# Side-chain changes in a minibinder against an EthD domain-containing protein

The target was an EthD domain-containing protein from Alphaproteobacteria.

Target sequence: MTTVTVESIGVEAQPLAILDDFVPDPEGLRRFAMTADFAPALNHYPGVRADLPPSYLATQLPIVAAAAAEAFGRTGPIRVVDASFSIVSTPVGDLTIPQRLPHIDAFTEDRIALVHYLSPEGGDGTAFFRHRATGFETVDERRRDLFFRHLDTELRHRGPPPPGYLLGDTPLFECITTEPARYNRALLYRSWNLHSGAIAPDNALSANADDGRLTVTGFFSIG

Starting binder sequence: MKLTAEEMYEAIFEATMEYVRDNSDELTDDEIISRFNFPLLLLDEIKRRAADGESDDELADLFR

Every structure and binding outcome here came from computation, not experiment.

## F to H at position 13, D to M at 29, D to Q at 30

These changes were predicted to diminish binding greatly. In the starting binder, F13 on helix 1 lay against target R149 and D152, while D29 on helix 2 hydrogen-bonded to the backbone of target F107. Binder D30 only grazed the surface. The variant could not be placed reliably, so its contacts offered no explanation.

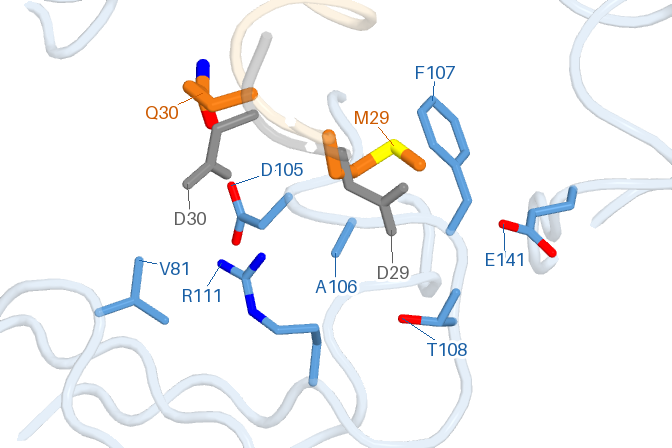
D to M at position 29 and D to Q at 30, overlaid on the parent pose near target F107 and R111, with old side chains gray, new ones orange and target residues blue. The close-ups each come from a single predicted structure, whose polar contacts are dashed; only those that persist from model to model count as bonds in the text.

## F to W at position 13

In simulations, the variant with W at position 13 was predicted to bind less favorably than the parent sequence. The larger ring kept contact with target D152 but traded R149 for F148, suggesting that phenylalanine fitted this stretch of target helix better.

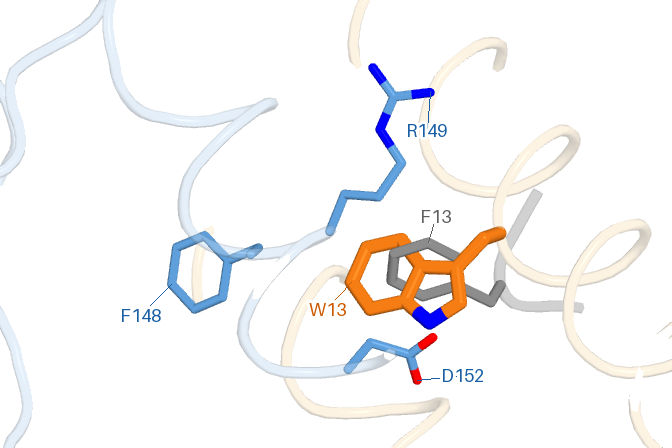
F to W at position 13, beside target F148, R149 and D152.

## E to D at position 14, F to K at 36, L to E at 41

Predicted binding fell sharply with these changes. Binder D14 kept the salt bridge to target R149, and K36 still touched target R144 and F148. Binder E41 retained target P98 but lost T96. Putting charges in place of hydrophobic side chains may have been costly, though no change was tested alone.

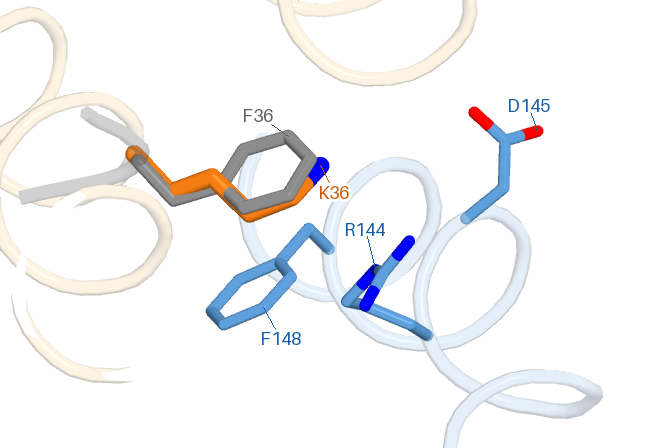
F to K at position 36, beside target R144, D145 and F148.

## E to Y at position 10

The Y10 variant was expected to bind less avidly than the parent sequence. Tyrosine still rested against target R156 but could not replace glutamate's salt bridge, and binder L43 also lost touch with that arginine. Negative charge seemed more useful here than a ring.

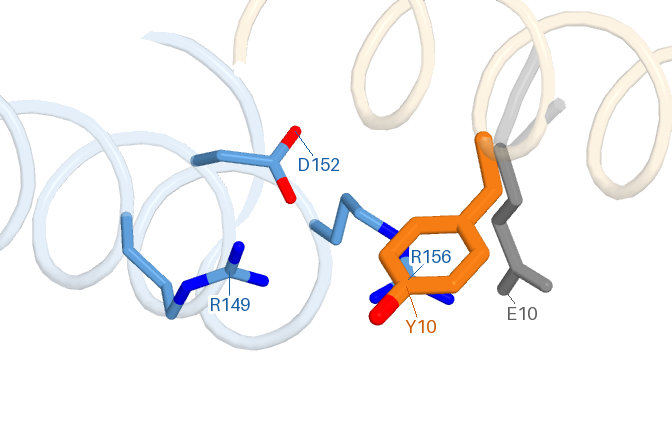
E to Y at position 10, near target R149, D152 and R156.

## F to Y at position 13, D to H at 30, D to T at 44

Computed affinity decreased following these changes. Binder Y13 gained hydrogen bonds to the backbone of target F148 and R149, but stopped packing against R149. Binder H30 remained marginal. Binder T44 preserved the hydrogen bond to the backbone of target I97 while giving up the salt bridge to R100, a loss that may have outweighed the new bonds.

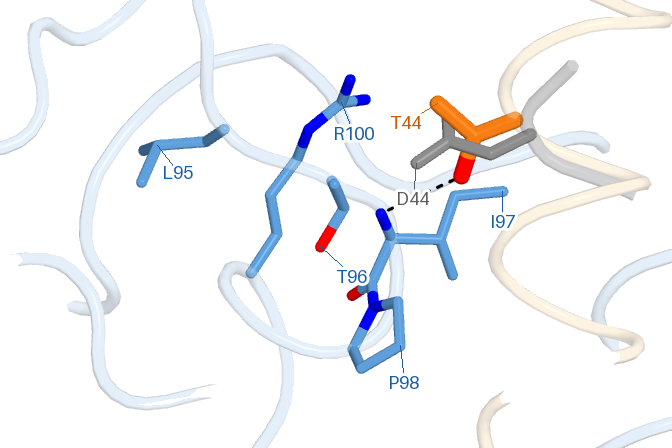
D to T at position 44, near target I97 and R100.

## D to T at position 29

Carrying T at position 29, the binder formed a far weaker modelled interaction than the parent sequence. Aspartate had touched target A106 and F107 and hydrogen-bonded to the F107 backbone. Threonine kept only A106, and binder K47 also lost target P160. The backbone bond and close fit apparently mattered more than relieving any repulsion from nearby target E141.

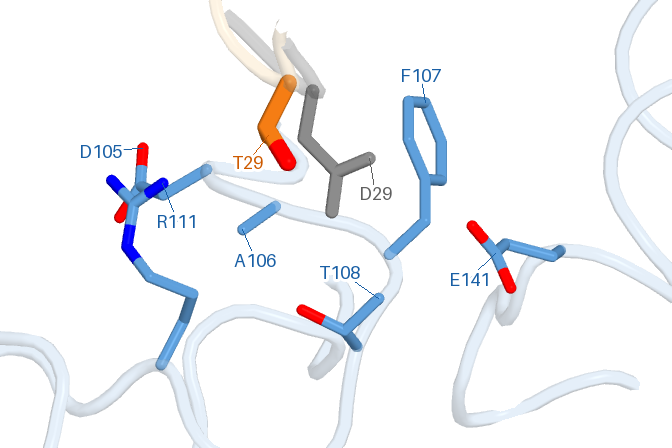
D to T at position 29, near target A106, F107 and E141.

## N to K at position 37

K at position 37 was predicted to have little effect on binding. Lysine stayed against target H44 but lost asparagine's hydrogen bond to it and the contact with target P98. Binder K47 again lost target P160. These contacts appeared dispensable, and the starting binder remained the parent sequence.

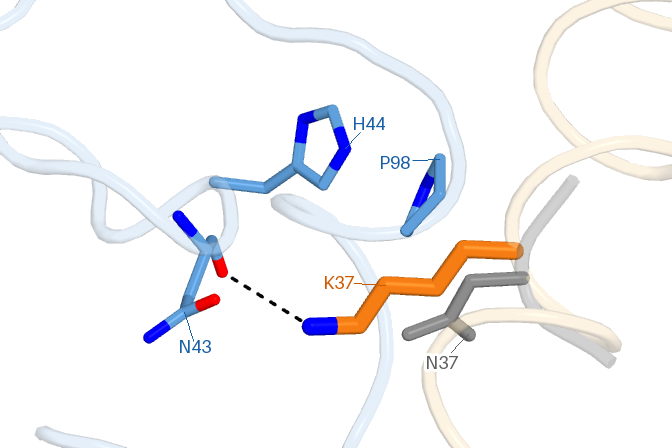
N to K at position 37, beside target N43, H44 and P98.

## K to Y at position 47

In the simulated complex, the Y47 variant was predicted to bind more favorably than the parent sequence. From this site on helix 2, lysine had reached only target P160. Tyrosine lay against target I97, G159 and P160 and hydrogen-bonded to the backbone of L155. Its broad ring probably filled the space between target I97 and P160 while its hydroxyl supplied a polar anchor. The change was carried forward.

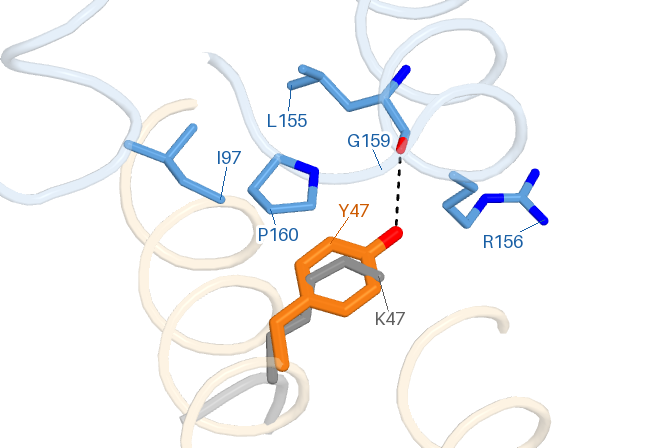
K to Y at position 47, among target I97, L155, G159 and P160.

## D to E at position 30

With E at position 30, predicted binding stayed about level. In the new parent sequence, D30 already formed a salt bridge with target R111, and the longer acid simply reproduced it. The variant was not adopted.

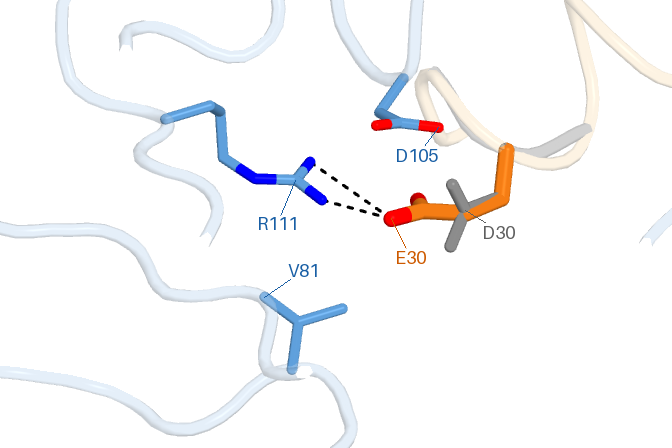
D to E at position 30, near target V81, D105 and R111.

## D to Q at position 29, L to I at 43, D to I at 44

This variant was predicted to bind far less avidly than the parent sequence, and its placement was uncertain. It lacked both the aspartate that bonded to the backbone of target F107 and the one that paired with target R100. Those losses were plausible causes, but could not be separated from altering binder L43, which had touched target R156.

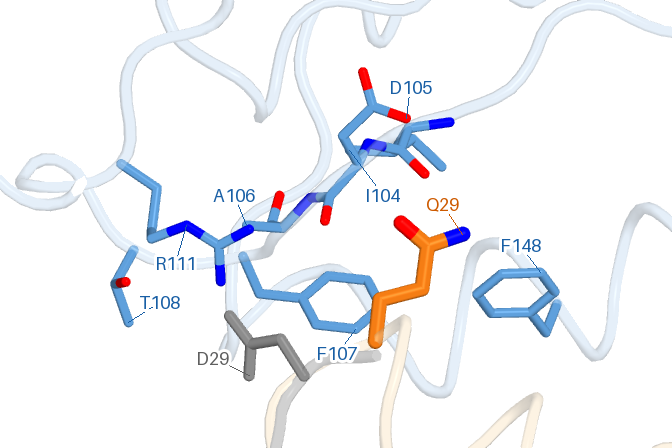
D to Q at position 29, overlaid on the parent pose near target A106 and F107.

## E to D at position 14, F to P at 36, N to L at 37

Modelled affinity dropped steeply after these changes. Binder P36 touched target F107 as well as R144 and F148, and binder L37 touched target H44 as well as P98. However, the binder shifted: position 14 lost its salt bridge to target R149, and Y9 lost target D152 and R156. Proline may have distorted helix 2, and new contacts elsewhere did not appear to compensate.

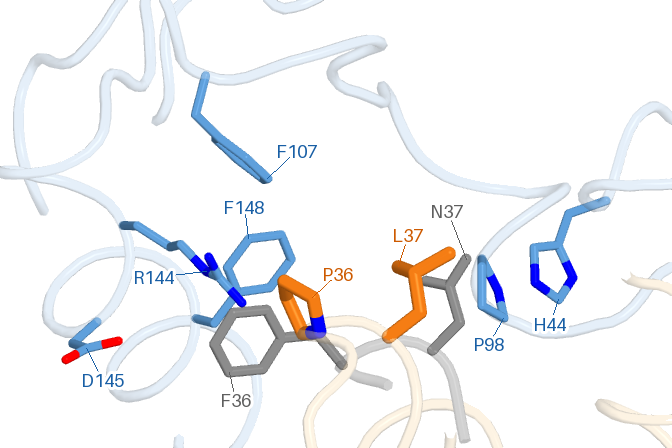
F to P at position 36 and N to L at 37, near target H44, P98, F107 and F148.

## R to L at position 21

With L at position 21, the computed interaction roughly matched that of the parent sequence. Arginine on helix 1 had only brushed target D145, and leucine made no lasting contact. Added packing of binder E10 against target R156 and binder F36 against target F107 brought no clear benefit, so the change was set aside.

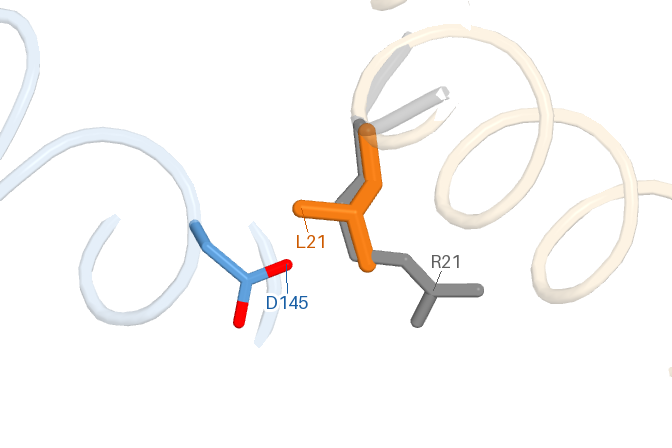
R to L at position 21, near target D145.

## Y to W at position 9, D to W at 29, D to S at 44

These changes were expected to weaken binding severely, and no dependable bound arrangement emerged. Binder Y9 had hydrogen-bonded to target D152, D29 to the backbone of target F107, and D44 to that of target I97. Bulky tryptophans and a short, neutral serine may have disrupted this polar fit, but their individual effects were unresolved.

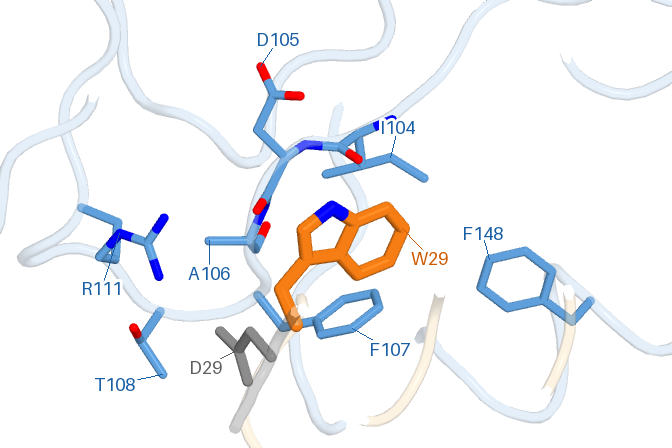
D to W at position 29, overlaid on the parent pose near target A106 and F107.

## A to V at position 5, D to E at 30, R to N at 64

Simulations predicted that this variant would bind more favorably than the parent sequence. Binder positions 5 and 64 had no persistent target contact before or after, and E30 kept the salt bridge to target R111. Elsewhere, binder F36 gained target F107, L43 gained target L155, and R48 hydrogen-bonded to the backbone of target L95, while D44 lost its bond to target I97.

The changed residues' own contacts did not explain the gain. Since E30 alone had made little difference, an indirect adjustment seemed possible. All three changes were carried forward.

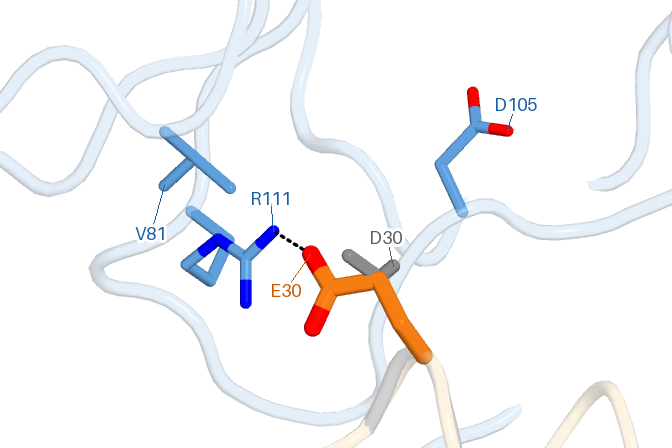
D to E at position 30, beside target V81, D105 and R111.

## E to M at position 6, M to R at 17, L to E at 41

Predicted binding went down greatly with these changes. Binder E6 had formed a salt bridge with target R156, M17 had lain against target D145 and R149, and L41 against target T96 and P98. The variant took a different pose, in which none of the replacements held contact. Removing an ion pair while adding charge at packing sites may have disfavored the original arrangement.

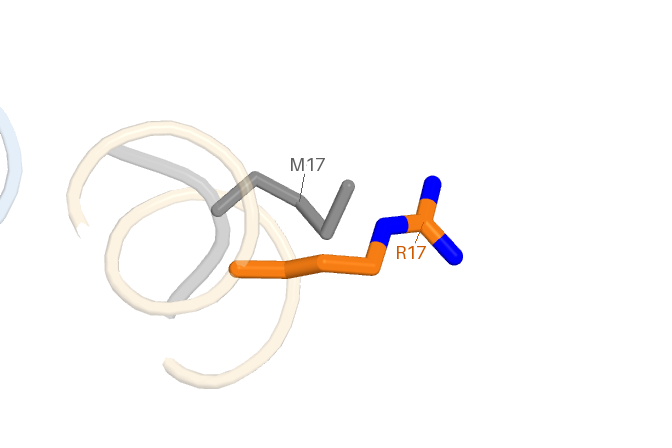
M to R at position 17, with the parent binder overlaid on the variant's pose and no target residues drawn.

## R to L at position 21, in the updated parent sequence

The L21 variant was expected to bind about as well as the parent sequence. Neither side chain engaged the target consistently, as befitted a peripheral position. The change was not kept.

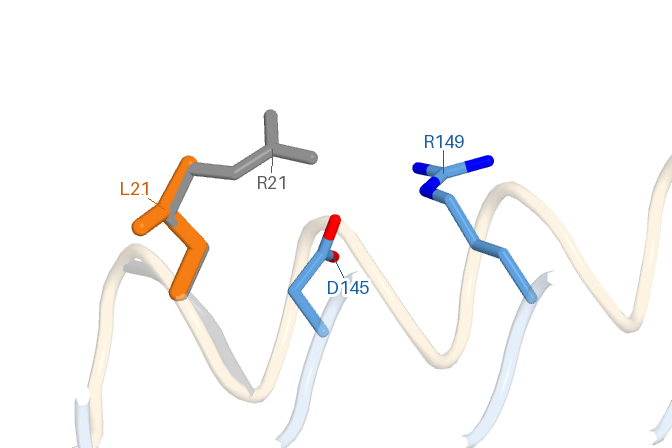
R to L at position 21, near target D145 and R149.

## M to R at position 17

Computed affinity was roughly maintained with R at position 17 alone. Arginine replaced methionine's packing against target D145 with a salt bridge, but sat beside the positive target R149, which lost its pairing with binder E14. These effects may have cancelled, and the change was not adopted. By itself, it did not account for the earlier drop alongside binder M6 and E41.

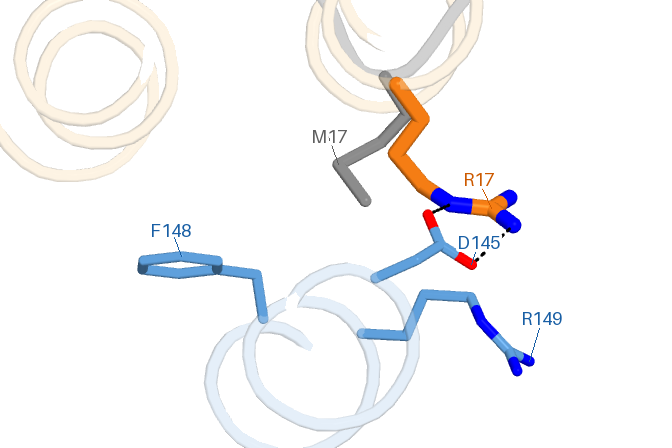
M to R at position 17, beside target D145, F148 and R149.

## What the predictions favored

The best design carried A to V at position 5, D to E at 30, K to Y at 47 and R to N at 64. It was predicted to bind far better than the start, with a confidently modelled interface.

Final sequence: MKLTVEEMYEAIFEATMEYVRDNSDELTDEEIISRFNFPLLLLDEIYRRAADGESDDELADLFN

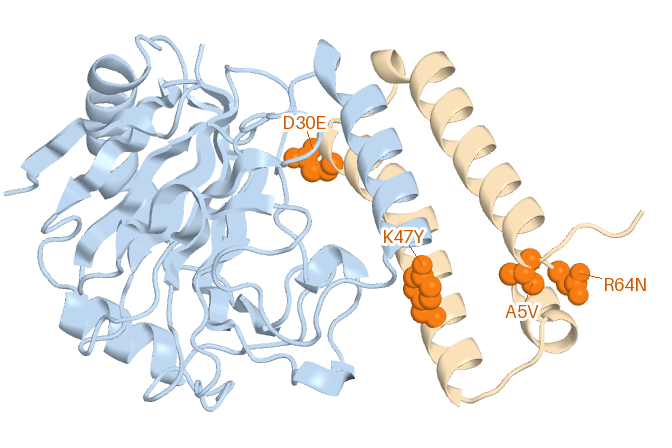
The final complex, with the target pale blue, the binder pale orange and side chains differing from the start as orange spheres.

On binder helix 1, the predictions favored acids at positions 6, 10 and 14 facing target R156 and R149, with Y9 and F13 against target D152. Single changes supported E10 and F13 most directly.

On helix 2, they favored D29 at the backbone of target F107 and Y47 between target I97 and P160. Less directly, they supported acids at 30 and 44 for target R111 and R100, and hydrophobic side chains at 32, 33, 36, 40, 41 and 43 across the surface around target F107, F148, P98 and L155.

Binder positions 17, 21 and 37 tolerated the single changes tried. The predictions argued against enlarging F13, removing the charge at 10, or combinations placing charge or proline at 36 or an acid at 41. Above all, they favored keeping D29, since every variant lacking it was predicted to bind far more weakly.